Editing a minibinder against a bacterial sigma-70 factor

The target was the DNA-directed RNA polymerase sigma-70 factor from Bacillota.

Target sequence: MDQETFAVRVEAIKARLYRTAYLYLGSESAALDAVDEAVYQALRALKKLREPEFFETWITRILINECHRELRRRKRFSDEVLPETAGPCEYDTLPLKEAVRCLPEALRLVVVLRFFTGYTQAETAAALNIPQGTVATRQRRALELLRLELGEEEHT

Starting minibinder: RRERDYALIVLDLMEIFDDGDVDEDSNDSLRKIQDRIKGYDLDPDELRTLFRIVQNAKRRGKGNPAVEDLYDFVKERL

Modelled complex:
């Protein structure tokens, strides 16, 4: 894949990359910075992409790594859950991602790292600087809340 | 309604793949989930989300035929 094709494909998915980073980071400026860095790192590693059909999955993993680094940095400044735990749910196009974004931040971070990033419970615990037992508890609570919001909600 | 059914499918997968290998009771659940997915015209974001979840499960439970079939099914549709 050449650099012109890379730029076109990044532009086609840029909004999706941003929304993924926003789910992790909860901040517009941090999400934009993470996307910029992920695009830069992806360009530098472009020759490692053997199958162009996996381009979006590949660059998304680079983005998640950048988000993970930012989350570890934030832990050094604050132990508290951020107050913006339930943002507006109408912005994103996918009901699942909207439900995840509406989770309290502590639960949202666990879900994103465990299932969307593919981290183990131990890796998640290290990334969030919390006990591994707390990861397991938050994971179960998050899935319970997601199921209540998505599965038992009546349409009117 | 279709979008909510997709989200429920993802939640079912997350619960099946929680912390362990897929057991025999879960194999039937995975087959039913695959059949439910066949009934929908999933968009690229939905397929990519499924792919990530199933890919992680495949890496942990590398011998399970139901997980392998679901992985191949989702990968084919990307």
């Amino acid at each position: 894949m050449d650099q012109e094709t890379f730029a076109v494909r990044v532009e086609a998915i840029k909004a999706r990359l941003y929304r993924t980073a926003y789910l992790y980071l909860g901040s517009e400026s941090a999400a934009l910075d993470a996307v910029d860095e992920a695009v830069y790192q992806a360009l530098r590693a472009l020759k490692k992409l053997r199958e162009p059909e996996f381009f979006e999955t590949w660059i998304t993993r680079i983005l998640i790594n950048e988000c993970h680094r930012e989350l570890r940095r934030r832990k050094r400044f604050s132990d508290e859950v951020l107050p913006e735990t339930a943002g507006p749910c109408e912005y994103d196009t996918l009901p699942l991602k909207e439900a995840v974004r509406c989770l309290p931040e502590a639960l949202r971070l666990v879900v994103v790292l465990r299932f969307f990033t593919g981290y183990t419970q131990a890796e998640t615990a290290a990334a969030l600087n919390i006990p591994q037992g707390t990861v397991a508890t938050r994971q179960r609570r998050a899935l319970e809340l997601l199921r209540l919001e998505l599965g038992e909600e009546e349409h009117t | 309604r279709r979008e909510r059914d997709y989200a429920l499918i993802v939640l079912d997968l997350m619960e099946i793949f929680d912390d362990g290998d897929v057991d025999e009771d879960s194999n039937d659940s995975l087959r039913k989930i695959q059949d439910r997915i066949k009934g929908y015209d999933l968009d690229p974001d939905e397929l990519r989300t499924l792919f990530r979840i199933v890919q992680n499960a495949k890496r942990r439970g590398k011998g399970n035929p139901a997980v392998e079939d679901l992985y191949d099914f989702v990968k084919e549709r990307l």

All the structures and binding effects described here were predicted by computation, and none was measured.

The first variant changed Glu3 to Gly in the binder's first helix, where the glutamate had rested against the target's Pro95. Predicted binding was essentially unchanged, so the starting design remained the incumbent, the best so far. Glycine only grazed the target's Leu94, suggesting that the original contact had been worth little.

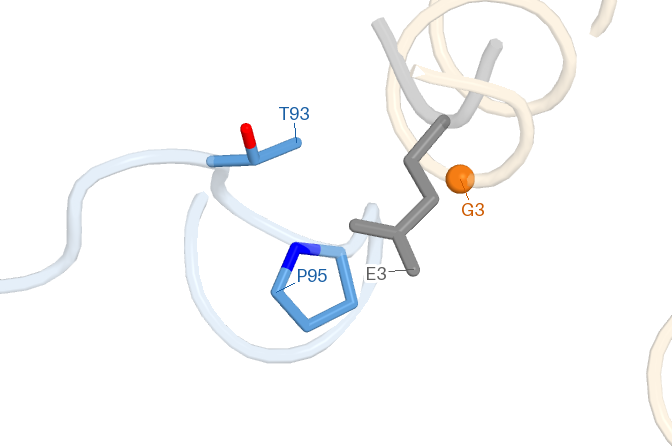
Glu3 to Gly near the target's Thr93 and Pro95, with the old side chain gray, the new one orange and target residues blue. Here and below, any dashes link polar atoms that lie close in one sampled model; the text counts only contacts that most of the models share.

Next came Leu8 to Arg and Arg48 to Gln. Leu8 had brushed the target's Leu150 and Gly151, while Arg48, in the binder's third helix, had no stable partner. Expected affinity held level, and neither edit was kept. Arg8 made a hydrogen bond to the target's Gly151 backbone and a salt bridge with Glu152, and Gln48 found nothing. Polar contacts on this terminal loop of the target may buy little.

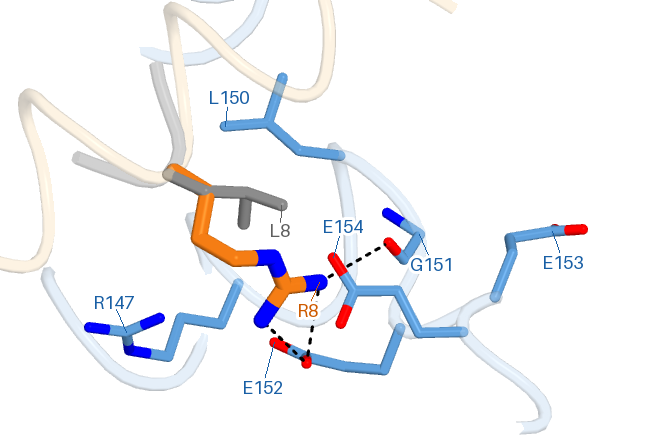
Leu8 to Arg beside the target's Leu150, Gly151 and Glu152.

Leu8 to His was then paired with Asp45 to Gln, replacing an aspartate that had only just reached the target's Arg19. This was a comparable predicted binder, and the incumbent stood. His8 bonded to the target's Gly151 backbone and leaned on Glu153, while Gln45 skimmed Lys97. These edge contacts apparently offered no net gain.

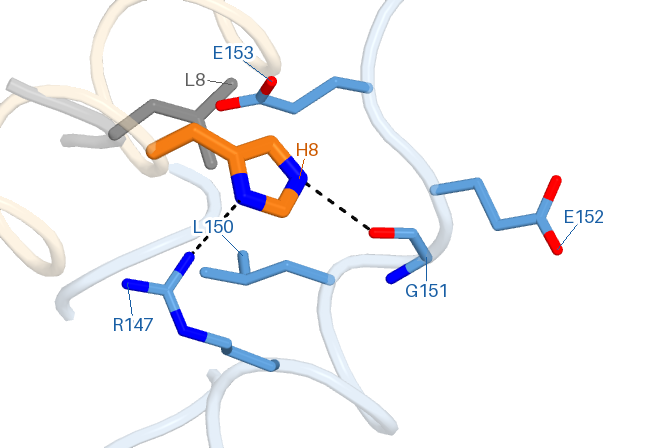
Leu8 to His near the target's Gly151 and Glu153.

Another variant combined Arg48 to Trp with Phe51 to Tyr, at two third-helix positions without lasting target contacts. The pair was predicted to strengthen binding and became the incumbent. Trp48 lay against the target's Arg16 and Glu56, hydrogen bonding to the latter, and the binder's Asp45 gained a salt bridge with Lys97. Tyr51 stayed out of contact. Replacing a positive charge near Arg16 with a broad ring plausibly helped, although the edits were never separated.

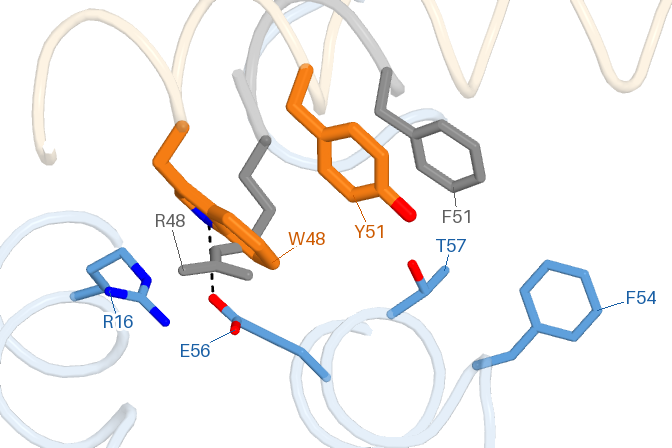
Arg48 to Trp and Phe51 to Tyr, with the target's Arg16, Phe54, Glu56 and Thr57.

Glu3 to Asp shortened the side chain that touched the target's Pro95. It made no appreciable difference to predicted affinity and was set aside. Asp3 no longer held the target, and the binder's Trp48 lost its hydrogen bond to Glu56. As with glycine, the Pro95 contact looked dispensable.

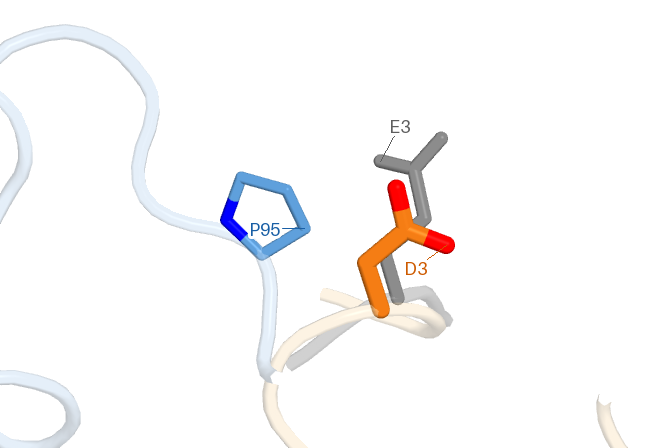
Glu3 to Asp beside the target's Pro95.

Trp48 to Tyr came with Gly63 to Thr. The tryptophan had engaged the target's Arg16 and Glu56, and the glycine sat in a binder loop without a target partner. The result was a poorer predicted binder and was dropped. Tyr48 reproduced the tryptophan's contacts and Thr63 added none, while the binder's Asp18 traded a backbone hydrogen bond to Arg114 for a salt bridge. The contacts did not explain the decline, though the loop may have needed glycine's flexibility.

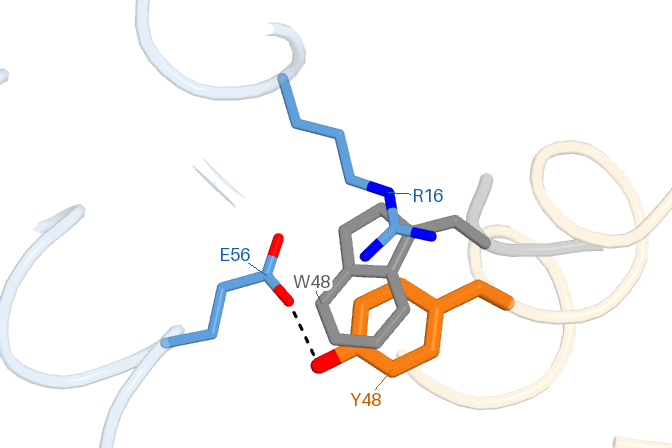
Trp48 to Tyr against the target's Arg16 and Glu56.

Arg4 to Ser and Ile53 to Ser followed. Arg4 had bonded to the target's Leu150 backbone, lain along Glu153 and paired with Glu154; Ile53 had pressed against the target's Phe115. The edits were expected to reduce affinity, so the incumbent stayed. The serines scarcely reached Glu154 and Phe115, respectively, and the binder's Met14 lost touch with Phe116. Thinner packing at either site could have been responsible.

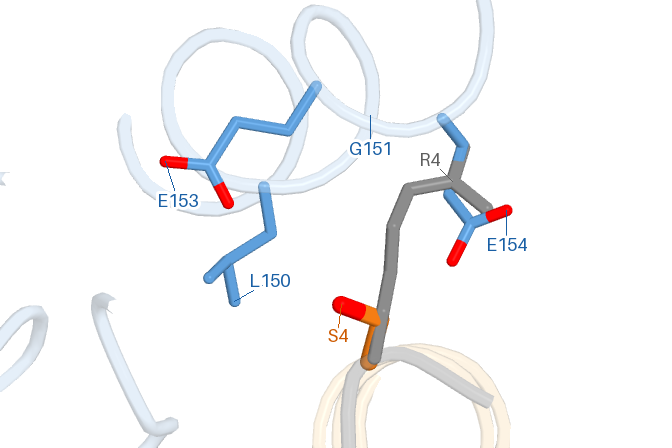
Arg4 to Ser near the target's Leu150, Glu153 and Glu154.

In the third helix, Asn56 to Ser was combined with Arg60 to Glu. Asn56 had rested on the target's Gly118, and Arg60 had touched Thr120 while sitting close to the like-charged Arg114. This variant was expected to enhance affinity, and it took over as incumbent. Glu60 formed a salt bridge with Arg114 and bonded to the Gln121 backbone. Ser56 hydrogen bonded to Arg114 and to the backbones of Arg114 and Tyr119. Turning repulsion into attraction was a likely benefit, but the serine's share could not be separated.

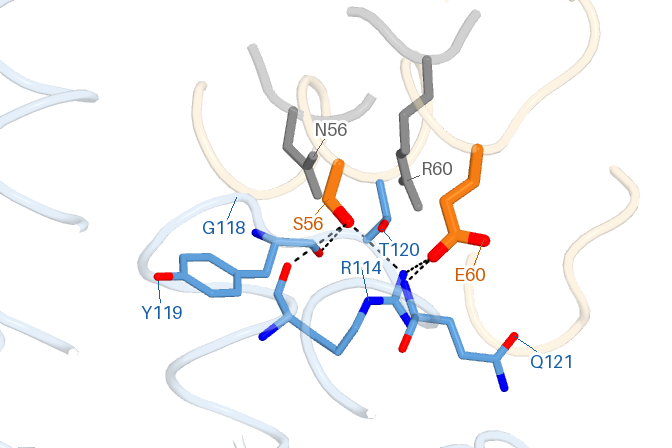
Asn56 to Ser and Arg60 to Glu, with the target's Arg114, Gly118, Tyr119, Thr120 and Gln121.

Leu11 to Lys altered a first-helix residue nestled against the target's Leu146 and Arg147. This single edit was predicted to weaken binding and was discarded. Lys11 touched Arg147 and Leu150 but left Leu146, and the binder lost Asp12's salt bridge to Arg147, Ala7's packing on Leu96 and Arg4's bond to Leu150. A positive charge among leucines and beside an arginine probably unsettled the helix's fit.

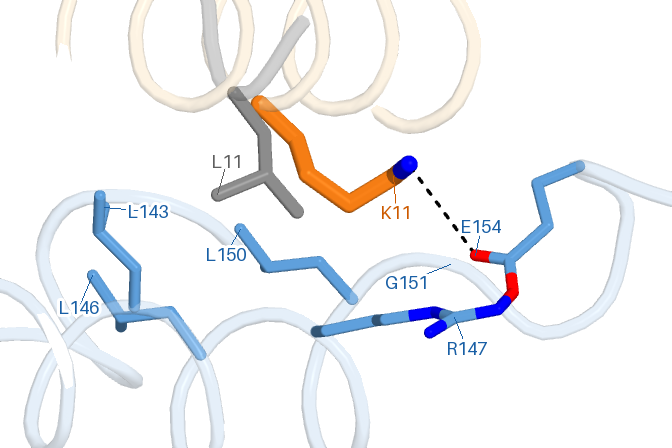
Leu11 to Lys among the target's Leu143, Leu146, Arg147 and Leu150.

Arg1 to Ser changed the binder's first residue, which had no regular contact with the target. A better predicted binder emerged and became the incumbent. Ser1 made no contact either, so the interface did not account for the gain.

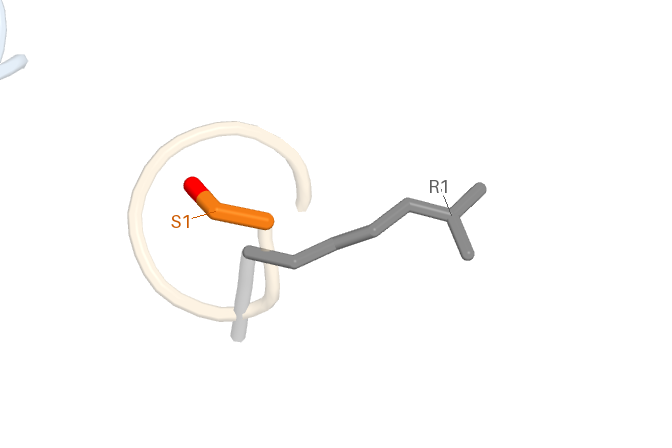
Arg1 to Ser, with no target residue close enough to be drawn.

Then Trp48 to Glu was tried with Gln55 to Glu. Trp48 had lain on the target's Arg16 and Glu56, and Gln55 had lightly touched Thr117 and Gly118. Predicted binding stayed about where it was, and the incumbent was retained. Glu48 formed a salt bridge with Arg16, while Glu55 lost contact. Elsewhere the binder's Thr49 gained a hydrogen bond, but Ser56 lost its bonds to the target backbone and Asp18 its salt bridge with Arg140. Gains and losses may have cancelled, and a ring at position 48 did not seem essential.

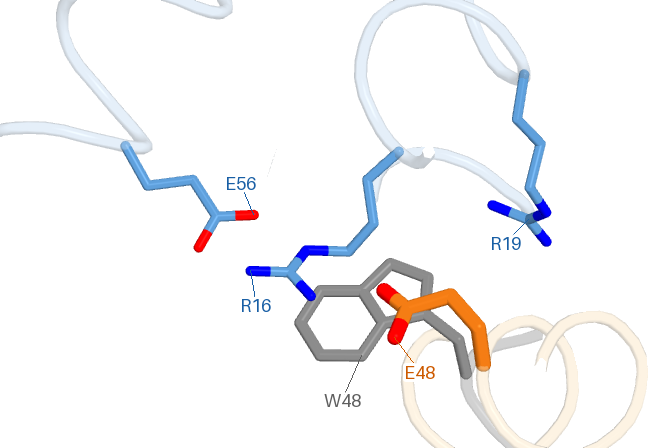
Trp48 to Glu near the target's Arg16, Arg19 and Glu56.

Met14 to Phe was paired with Gln55 to Asn. The methionine had fitted among the target's Phe115, Phe116 and Leu143, while the glutamine had grazed Thr117 and Gly118. Weaker binding was predicted, and the pair was left behind. Phe14 kept Phe115 and Leu143 but missed Phe116, the binder's Glu15 and Asp18 came off Leu143, and Asn55 touched nothing. A rigid ring may have suited this hydrophobic patch less than flexible methionine, though Asn55 could have contributed.

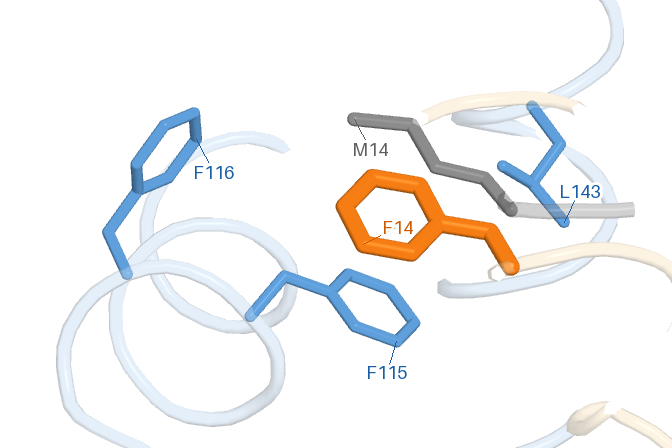
Met14 to Phe among the target's Phe115, Phe116 and Leu143.

Glu3 to Lys and Asp45 to Val replaced two acids. Glu3 had touched the target's Pro95, and Asp45 by now formed salt bridges with Arg19 and Lys97. The variant was a poorer predicted binder than the incumbent, which remained. Lys3 settled on the target's Leu94 and Val45 on Tyr22. Since position 3 had tolerated other edits, the lost salt bridges were the likelier cause, although lysine was never tried alone.

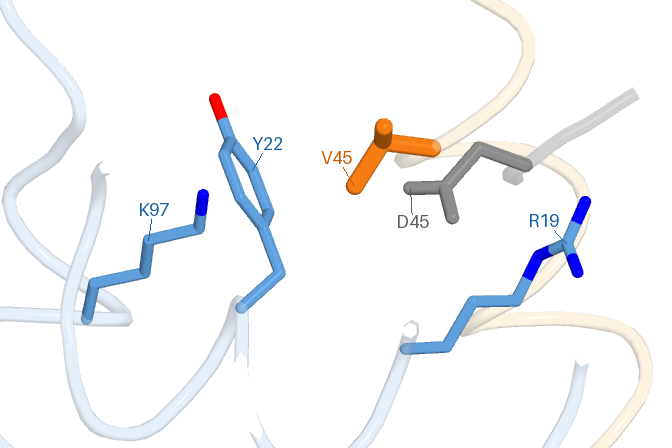
Asp45 to Val near the target's Arg19, Tyr22 and Lys97.

Leu11 to Asp came with Arg52 to Tyr. Leu11 had contacted the target's Leu146, Arg147 and Leu150; Arg52 had paired with Glu56 and lain across Phe116 and Thr117. These edits were expected to reduce affinity sharply and were rejected. The binder could no longer be placed reliably on the target, so no new contacts could be read. Charge at position 11 was again a suspect, but Tyr52 might have shared the blame.

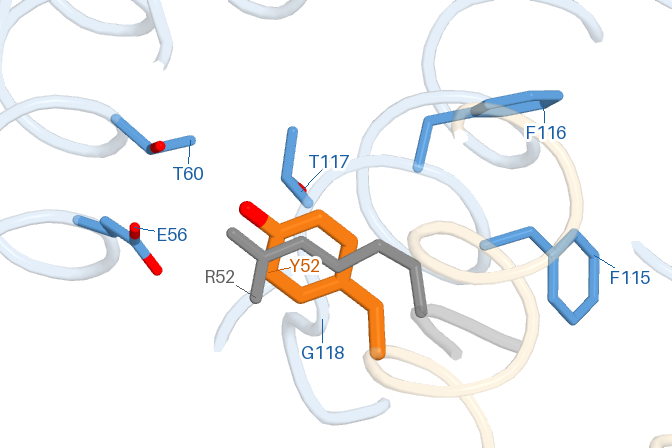
Arg52 to Tyr, with the target's Glu56, Phe115, Phe116 and Thr117.

The next variant carried Arg59 to Leu and Glu60 to Trp. Arg59, though near the target's Arg61, had paired with Glu123, touched Thr120 and bonded to the Gly118 backbone. Glu60 had held Arg114, Thr120 and Gln121. Predicted binding weakened, leaving the incumbent in place. Leu59 lost contact, and Trp60 kept only Thr120. Hydrophobic side chains evidently could not replace the salt bridges and hydrogen bonds around this target loop.

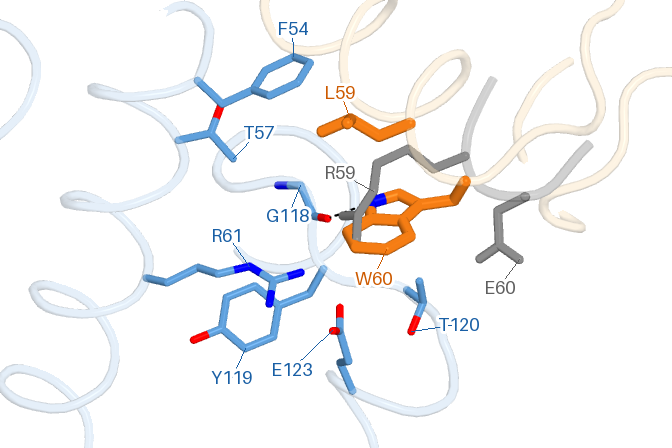
Arg59 to Leu and Glu60 to Trp, with the target's Arg61, Gly118, Thr120 and Glu123.

Asp18 to Leu was joined by Gln55 to Ser. Asp18 had hydrogen bonded to the target's Gln139, paired with Arg140 and touched Leu143, whereas Gln55 had only skirted Thr117 and Gly118. Expected affinity fell, and neither edit survived. Leu18 reached the same neighbors through packing alone, Ser55 made no contact, and the binder's Met14 slipped off Phe116. The binder's Asp19 picked up the Arg140 salt bridge, but this may not have made up for the lost polar contacts.

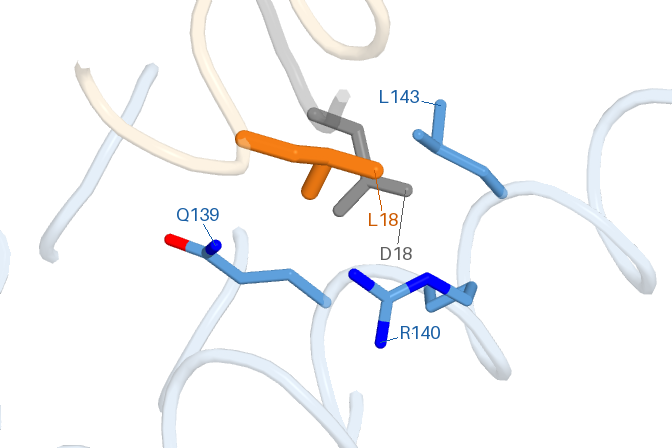
Asp18 to Leu against the target's Gln139, Arg140 and Leu143.

Ile53 to Thr was combined with Lys62 to Leu. Ile53 had packed against the target's Phe115 and shared a backbone hydrogen bond with it; Lys62, in a binder loop, had no settled partner. The pair was predicted to strengthen binding and became the incumbent. Thr53 kept the backbone bond and added a side-chain bond to the Phe115 backbone, while Leu62 stayed clear. Threonine's branched shape may have positioned its hydroxyl better than the earlier serine, but neither was tested alone.

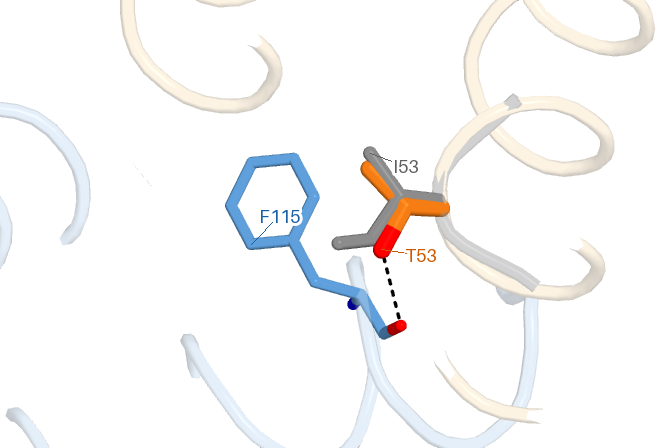
Ile53 to Thr beside the target's Phe115.

Leu8 to Pro accompanied Asp45 to Glu. Leu8 had by then settled on the target's Leu150, and Asp45 bridged Arg19 and Lys97. This was a far poorer predicted binder, and it was abandoned. Glu45 preserved both salt bridges, but Pro8 touched the target's His155 instead of Leu150, and the binder's Arg4 lost its bond to Leu150. Proline, which cannot donate a backbone hydrogen bond, probably distorted the first helix.

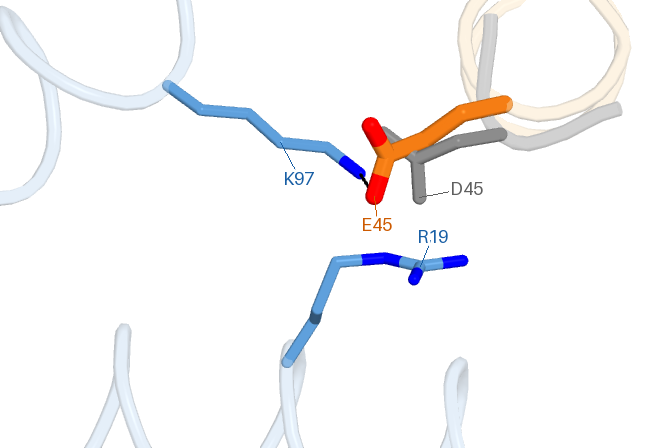
Asp45 to Glu with the target's Arg19 and Lys97.

Asp21 to Glu lengthened a binder loop residue that had no persistent target contact. Predicted affinity hardly moved, and the incumbent stayed. Glu21 was equally unengaged, as one might expect of a conservative edit outside the interface.

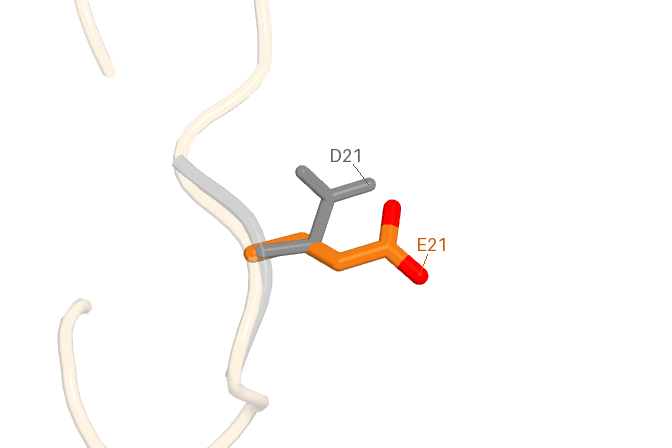
Asp21 to Glu, with no target residue near enough to be shown.

The overall best design therefore carried Arg1 to Ser, Arg48 to Trp, Phe51 to Tyr, Ile53 to Thr, Asn56 to Ser, Arg60 to Glu and Lys62 to Leu. It was a far better predicted binder than the start, with a confidently modelled interface.

Final sequence: SRERDYALIVLDLMEIFDDGDVDEDSNDSLRKIQDRIKGYDLDPDELWTLYRTVQSAKREGLGNPAVEDLYDFVKERL

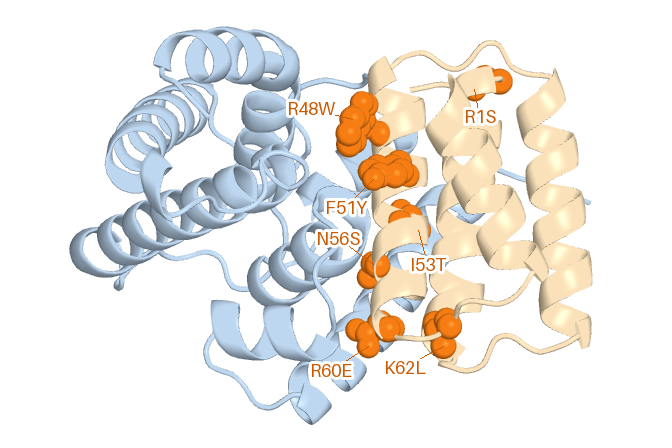
The whole final complex, with the target pale blue, the binder pale orange and the side chains that differ from the start as orange spheres.

So what did this target want? On the binder's first helix, the predictions favored a hydrophobic stripe of Ala7, Val10, Leu11 and Met14 against the target's Leu96, Phe115, Phe116, Leu143, Leu146 and Leu150, with the clearest evidence for Leu11. Beside it, the acidic Asp12, Glu15 and Asp18 met the target's Arg147 and Arg140, and Arg4 reached the Leu150 backbone.

On the third helix, they favored an acid at 45 for the target's Arg19 and Lys97, tryptophan or glutamate at 48 for Arg16, and arginine at 52 across Phe116. Small hydroxyl side chains, Thr53 and Ser56, bonded to the target backbone, while Arg59 and Glu60 complemented the target's Glu123 and Arg114. Most of these preferences came from paired edits and so remained inferences.

Binder positions 3 and 21 tolerated modest edits. What the predictions argued against was charge at 11, proline within the first helix, a rigid ring at 14, a positive charge facing the target's Arg114, and hydrophobic replacements for the salt-bridging residues at 18, 45, 59 and 60.